A binder for the bacterial YbhB/YbcL family Raf kinase inhibitor-like protein has to complement a chemically mixed surface. The site joins a largely aliphatic, partly helical N-terminal segment to loops that present proline rings, hydroxyl groups, backbone amides and scattered charges. Covering it displaces water from polar and nonpolar groups alike, and the new contacts must repay that cost.

The target sequence is: MLEHVPAFLGRALKNVRAGHGKLAVARLGAEDTLHKGGFALTSAAFADGEELDPMFTADEEDACAPPLAWTAPPAGTRQLALIVEDPDAPSPEPLVHLIGWGFDGKAGDLFEGDEPPMVGLNSYNQAGWLAPDPPTGHGVHDYVFQLFALDRALDLQPGAGRSALVEAMEGHVLAAAVLTGTYRRAS

The starting design, a 69-residue minibinder that meets the site with two helices, is: MTLSPEARRRARLRRDKRKAAFWIDILSIRLVEVLTDPATGLTLQDIVNIAAAIEFFKAEHARHARALQ

Here is the predicted structure of the unmutated complex.
């Protein structure tokens, strides 16, 4: 659908972006905890800053989430939570591509297409992975995978959205790990 | 078991109609924000361009709706 946006219109909106300052990691003031204790997030499918394979995007019909792996979070971690956001979307807030929580507070992974233990709502109000779908000509979008190590288990209803997740994490983040994939829909 | 070609076509049309409706709503919210908050930093040309994008998605929504009739 957004691949049919005329390229001149996508280019015309180049400065209309939600902004990196509105990412969950920024809103929680968690940037100073990035990778604390060696807590790191990686993918077997892309390196940090690398372009996502189209198989994970709306350029393919049955796109699924890329695989993720993480190292051990700091001592005292009770649970992990994941949010994937596009801060470059021409929306008021970053678009939410995935929300998950309830991960064990230890090193772990998600295989390609796996669901988090508890799944929240993406920006289209659907559970699970929302495939990257940047407007044609709008330029490069970052898809920022943000994994938070929490000092408590979250008490959230299934299908929680971004606001509920961020509110529940406030004051409880021990460390954050960030991994960025990129995508653009050329011309 | 897979969906028939016609069922897949209608599923894509419904999905694309919903996406168009979402972007009409979201860009309309963005337009109001820009018009009511001078600290956004967006220009008059950006406002015109957001409005043009809203009209594009309205046309897309109508096109998908007609195809589903």
């Amino acid at each position: 659908m957004l691949e049919h946006v005329p390229a001149f219109l996508g280019r015309a909106l180049k400065n209309v972006r939600a902004g990196h300052g509105k990412l969950a990691v920024a809103r929680l003031g968690a940037e100073d905890t990035l990778h604390k204790g060696g807590f790191a997030l990686t993918s077997a499918a892309f390196a940090d800053g690398e372009e996502l394979d189209p198989m994970f995007t709306a350029d393919e019909e049955d796109a699924c989430a890329p695989p993720l792996a993480w190292t051990a979070p700091p001592a005292g971690t009770r649970q992990l939570a994941l949010i994937v956001e596009d801060p470059d979307a021409p929306s008021p807030e970053p678009l939410v591509h995935l929300i998950g929580w309830g991960f064990d507070g230890k090193a772990g992974d998600l295989f390609e297409g796996d669901e988090p233990p508890m799944v929240g709502l993406n920006s289209y109000n659907q559970a699970g992975w929302l495939a990257p779908d940047p407007p044609t000509g709008h330029g490069v979008h970052d898809y920022v995978f943000q994994l938070f190590a929490l000092d408590r288990a979250l008490d959230l209803q299934p299908g929680a959205g971004r606001s509920a997740l961020v509110e529940a994490m406030e004051g409880h983040v021990l460390a954050a790990a960030v991994l960025t994939g990129t995508y653009r829909r050329a011309s | 078991m897979t969906l028939s070609p016609e069922a897949r076509r209608r599923a894509r049309l419904r999905r694309d109609k919903r996406k168009a409706a979402f972007w009409i709503d979201i860009l309309s919210i963005r337009l109001v924000e820009v018009l009511t908050d001078p600290a956004t930093g967006l220009t008059l040309q950006d406002i015109v361009n957001i409005a043009a994008a809203i009209e594009f998605f309205k046309a897309e929504h109508a096109r998908h709706a007609r195809a589903l009739q």

All structures and outcomes described here are computed by a structure prediction model, and none comes from a binding measurement. Each mutant is compared with the parent sequence, meaning the best design up to that point. At the outset, the binder's first helix lies mainly against the target loops around Ser91 and Tyr124, while its second follows the target's N-terminal segment from Met1 to Val16.

The double mutant Trp23Met and Asn49Leu is predicted to diminish binding greatly. In the parent, Trp23 on the first helix lies among target Leu2, Pro90, Ser91 and Leu95 and forms a hydrogen bond with Tyr124. Asn49, on the second helix, is hydrogen-bonded to the backbone of target Ala12. Neither replacement has a side-chain donor, which may explain the loss, but the mutant cannot be placed reliably on the target and the two effects cannot be separated.

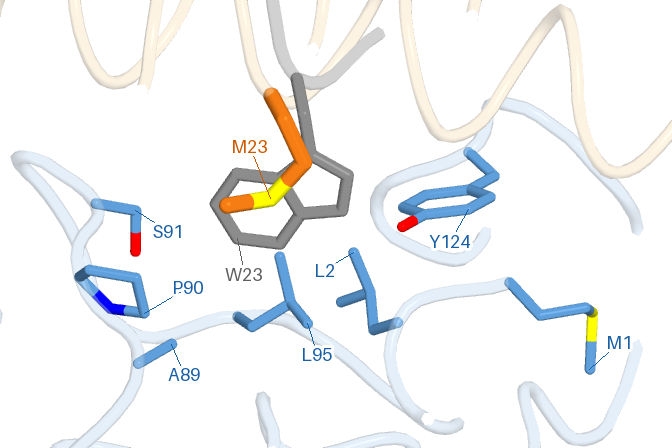
Trp23Met is shown with target Leu2, Pro90, Ser91, Leu95 and Tyr124, with the old side chain in gray, the new one in orange and target residues in blue. These views use one predicted model apiece and draw its polar contacts as dashes; some don't hold up in repeat predictions, and the text doesn't count them.

With Ile50Trp, computed binding goes down sharply. Ile50 sits on the second helix against target Val16, a pairing of compact aliphatic groups. The model finds no dependable arrangement for the mutant complex, so it can only be inferred that the indole ring is too bulky for this space.

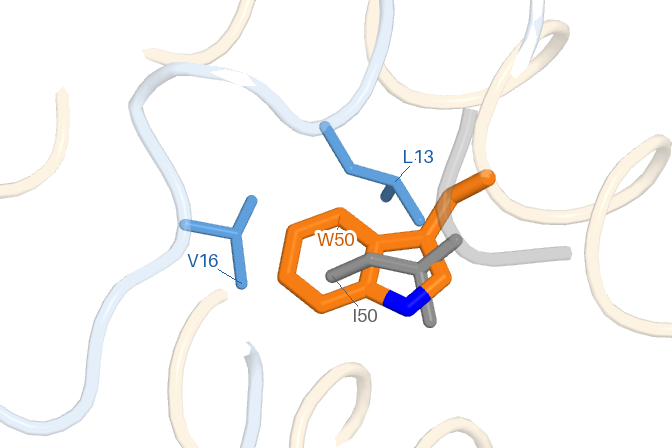
Ile50Trp is shown beside target Leu13 and Val16.

Phe22Leu leaves computed binding about where it was. From the first helix, the phenyl ring reaches target Leu95, Ser123 and Tyr124, whereas leucine keeps only Tyr124, and binder Trp23 loses touch with target Ser91. The ring's wider reach appears dispensable, but with no gain from the change, phenylalanine stays.

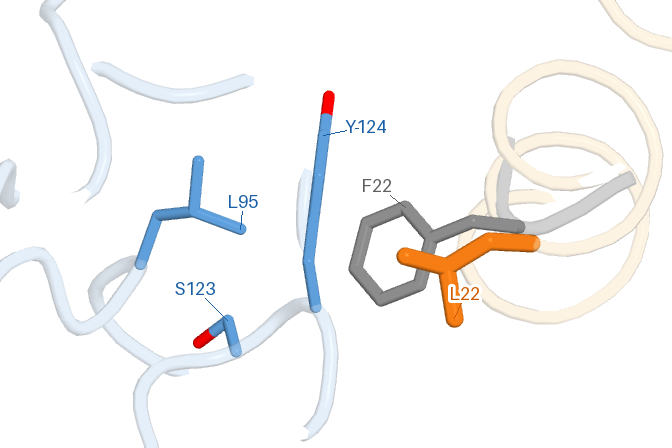
Phe22Leu is shown with target Leu95, Ser123 and Tyr124.

The Ile50Val mutant is level with the parent sequence by the score. Valine is one carbon smaller, keeps the β-branch and still rests against target Val16. The position seems to accept a little trimming much more readily than a large ring. Ile50 is retained.

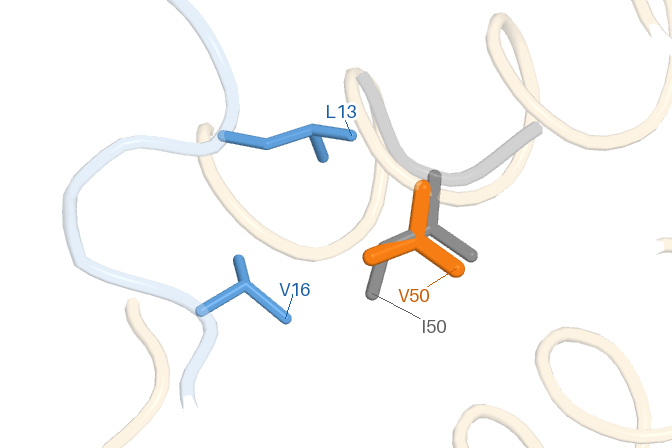
Ile50Val is shown next to target Leu13 and Val16.

Arg30Ile, on the first helix, is predicted to diminish binding. The arginine donates hydrogen bonds to the backbone of target Arg17 and Ser91 and leans on Pro92, although it lies near the like charge of target Lys22. Isoleucine touches Val16, Ser91 and Pro92 without those bonds. Binder Trp23, Glu33 and Ala53 also lose their respective contacts with target Ser91, Pro92 and Leu9. A short, branched hydrocarbon apparently offers too little in exchange.

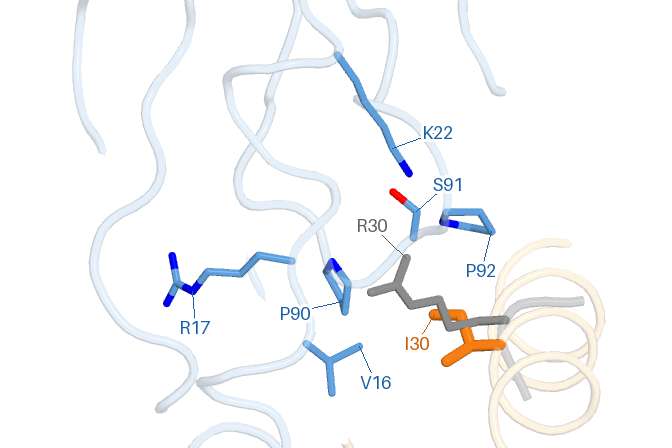
Arg30Ile is shown among target Val16, Arg17, Lys22, Ser91 and Pro92.

Asn49Val makes no appreciable difference to predicted binding and is not kept. The hydrogen bond to the backbone of target Ala12 gives way to nonpolar contact with Ala12 and Leu13, seemingly an even trade. This tolerance casts suspicion on Trp23Met in the earlier double mutant, although valine and leucine need not behave alike at position 49.

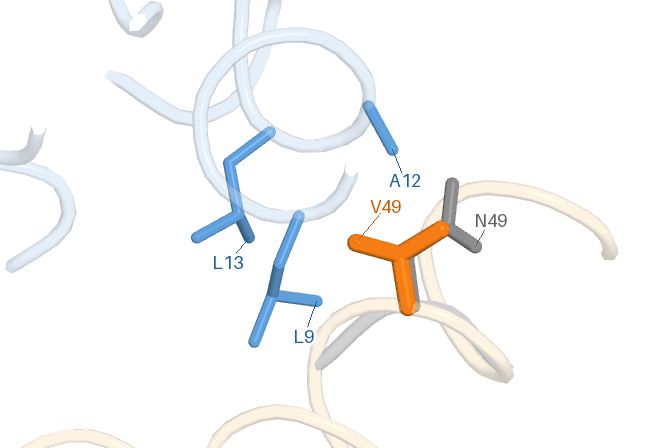
Asn49Val is shown with target Leu9, Ala12 and Leu13.

For Glu33Leu, computed binding holds steady. Both side chains meet target Pro92 from the far end of the first helix. Nearby, binder Arg30 gains a backbone hydrogen bond to target Pro90, settles against Pro90 and Ser91 and is no longer close to Lys22, while binder Ile29 parts from Pro92. These shifts may offset one another, and Glu33 remains.

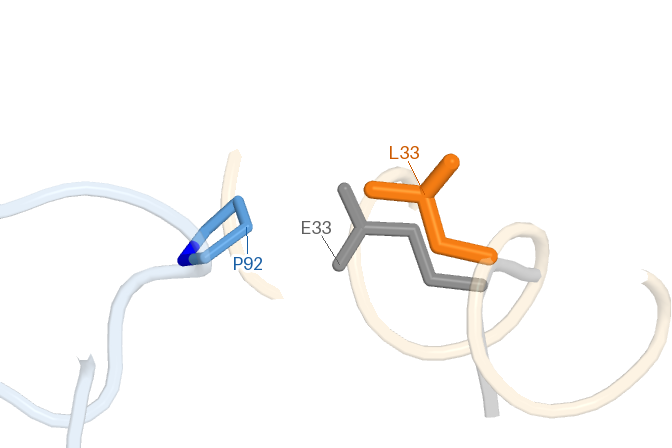
Glu33Leu is shown beside target Pro92.

Arg12Lys is neither superior nor inferior by the score. Arg12, early in the first helix, forms a salt bridge with target Glu61, whereas the shorter lysine finds no lasting partner. Ion pairs often yield little once the cost of shedding water is paid, and that may be so here. The parent sequence is still the starting design.

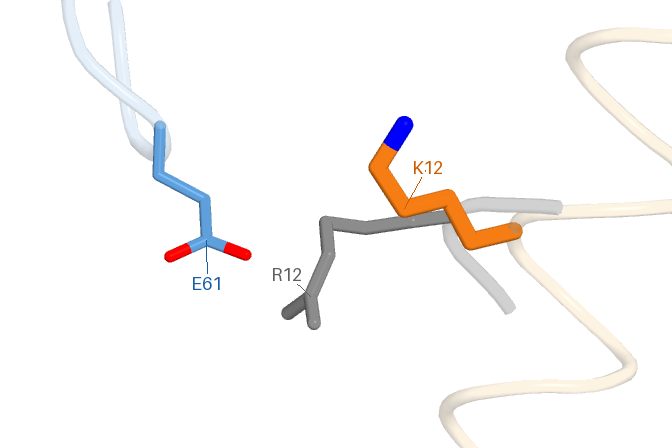
Arg12Lys is shown with target Glu61.

Combining Arg30Asp with Ile50Leu leaves predicted binding essentially unchanged. Aspartate gives up the arginine's backbone hydrogen bonds and touches only target Ser91, and binder Trp23, Glu33 and Ala53 lose the same contacts as with Arg30Ile. Leu50 keeps target Val16 and adds Leu13. That extra packing, or a negative charge replacing a positive one in the vicinity of target Lys22, could compensate, but the pair does not show which. Neither mutation is carried forward.

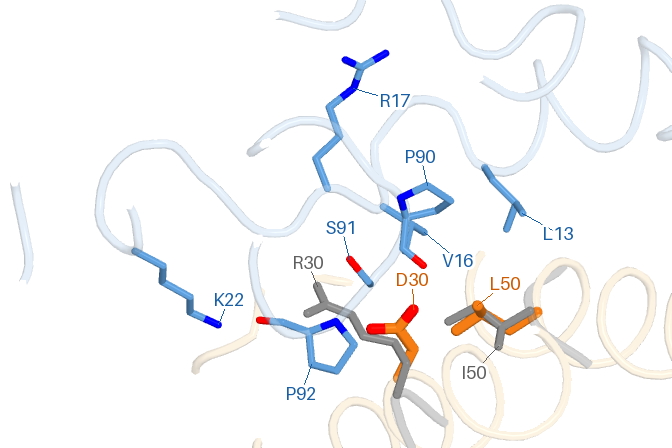
Arg30Asp and Ile50Leu are shown with target Leu13, Val16, Arg17, Lys22, Ser91 and Pro92.

The Trp23Glu mutant is far inferior by the score. No trustworthy complex emerges, so the glutamate's contacts are unknown. The parent's indole spans target Leu2, Pro90 and Leu95 while hydrogen-bonding to Tyr124, and a carboxylate would probably cover this largely nonpolar patch poorly and be costly to bury. Here the loss can be traced to position 23 alone.

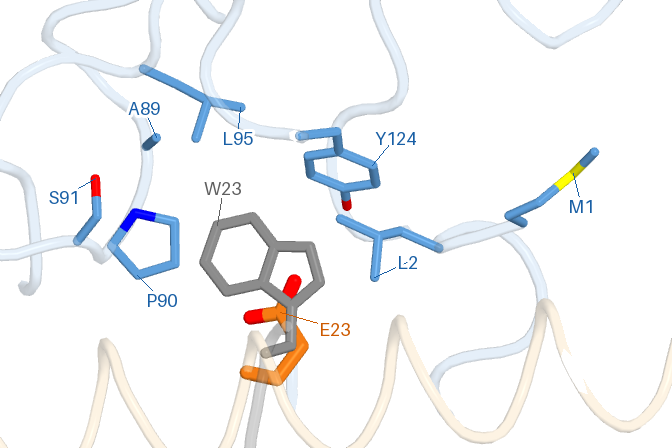
Trp23Glu is shown among target Leu2, Pro90, Ser91, Leu95 and Tyr124.

With Arg30Phe, computed binding goes up. The phenyl ring contacts target Val16 and Arg17 in one loop and Pro90, Ser91 and Pro92 in another. The arginine's hydrogen bonds and its like-charge pairing with Lys22 disappear, as do the contacts of binder Trp23 with Ser91 and binder Glu33 with Pro92. Because isoleucine also removes the charge yet fares worse, the likely advantage is a flat ring that reaches across both loops. This mutant becomes the parent sequence.

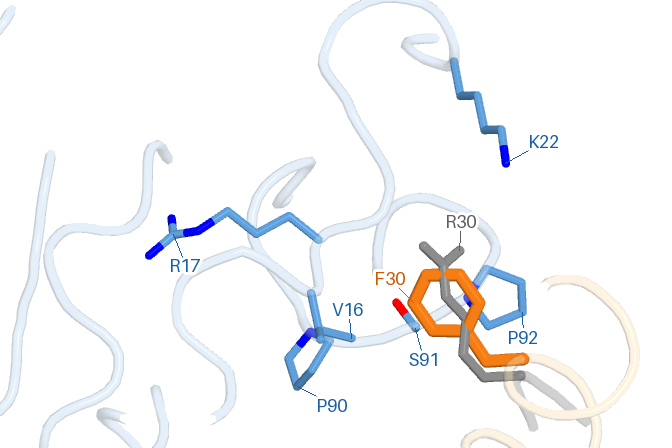
Arg30Phe is shown with target Val16, Arg17, Lys22, Pro90, Ser91 and Pro92.

On this background, Phe56Trp has no clear effect on computed binding. Phe56, on the second helix, lies against target Val5, Pro6 and Leu9, and tryptophan preserves these contacts while extending to His4. There appears to be room for the larger ring but little reward for it alone, so the parent is unchanged.

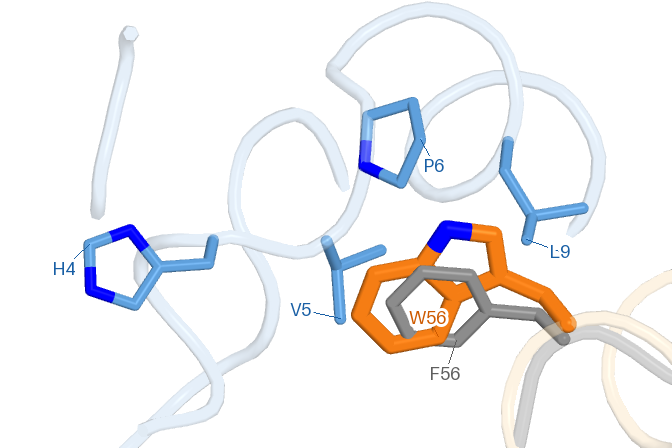
Phe56Trp is shown beside target His4, Val5, Pro6 and Leu9.

Lys19Arg together with Phe56Trp is predicted to boost binding. On the first helix, Lys19 touches target Met1 and Tyr124, while arginine keeps only Tyr124. Trp56 again adds target His4, and binder Phe57 loses target Val5. Since Phe56Trp alone is neutral, the gain points to Arg19, either by itself or in concert with the tryptophan. A planar guanidinium group can associate favorably with a tyrosine ring, but the contacts do not establish the cause. Both mutations enter the parent sequence.

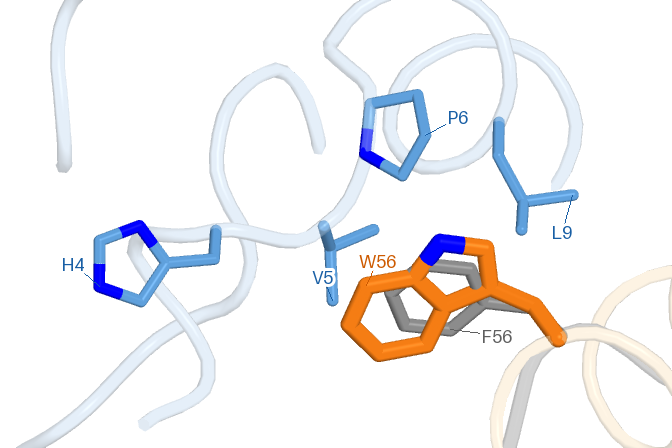
The Phe56Trp mutation of this pair is shown with target His4, Val5, Pro6 and Leu9.

The Ile47Ala mutant is superior by the score and becomes the parent sequence. Neither residue at this position in the second helix makes persistent contact with the target, so the interface offers no direct explanation. Alanine's greater helix propensity, or a change in how the binder's helices fit together, might act indirectly.

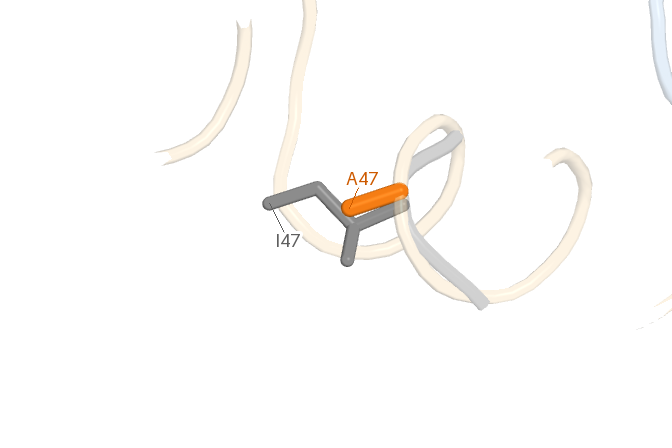
Ile47Ala is shown with no target residue near enough to be drawn.

With Phe30Trp, computed binding goes down, and phenylalanine is retained. The indole meets the same target residues as the phenyl ring, namely Val16, Arg17, Pro90, Ser91 and Pro92, while Leu42 in the binder's connecting loop loses contact with target Asn15. The extra bulk gains no new partner and may ease the neighboring surfaces apart.

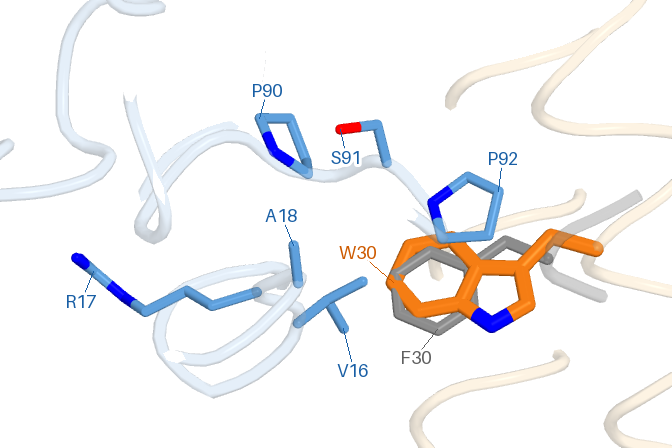
Phe30Trp is shown among target Val16, Arg17, Ala18, Pro90, Ser91 and Pro92.

The best design of the series carries Lys19Arg, Arg30Phe, Ile47Ala and Phe56Trp. Its predicted binding is far above that of the starting design, and its interface is modelled with confidence.

Its sequence is: MTLSPEARRRARLRRDKRRAAFWIDILSIFLVEVLTDPATGLTLQDAVNIAAAIEWFKAEHARHARALQ

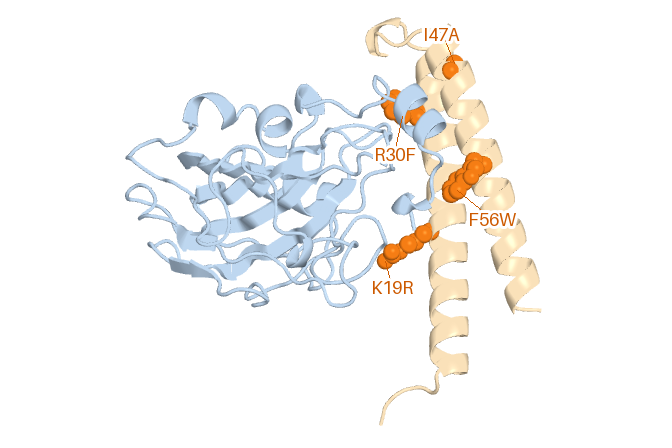
The whole final complex is shown with the target in pale blue, the binder in pale orange and the side chains that differ from the start as orange spheres.

The predictions favor a binder that joins the target's N-terminal segment to its neighboring loops through aromatic side chains of well-matched size. On the first helix, this means tryptophan at position 23, combining broad packing with a hydrogen bond to target Tyr124, and phenylalanine at 30, spanning target Val16 and the loop from Pro90 to Pro92. On the second helix, they favor a modest aliphatic residue at 50 against target Val16, alanine at 47 away from direct contact, and tryptophan at 56 when arginine accompanies it at 19. Binder positions 12, 22, 33 and 49 tolerate the single replacements tried, with no predicted gain. The changes to avoid are replacing the indole at 23, placing a bulky ring at 50, and putting either isoleucine or tryptophan at 30.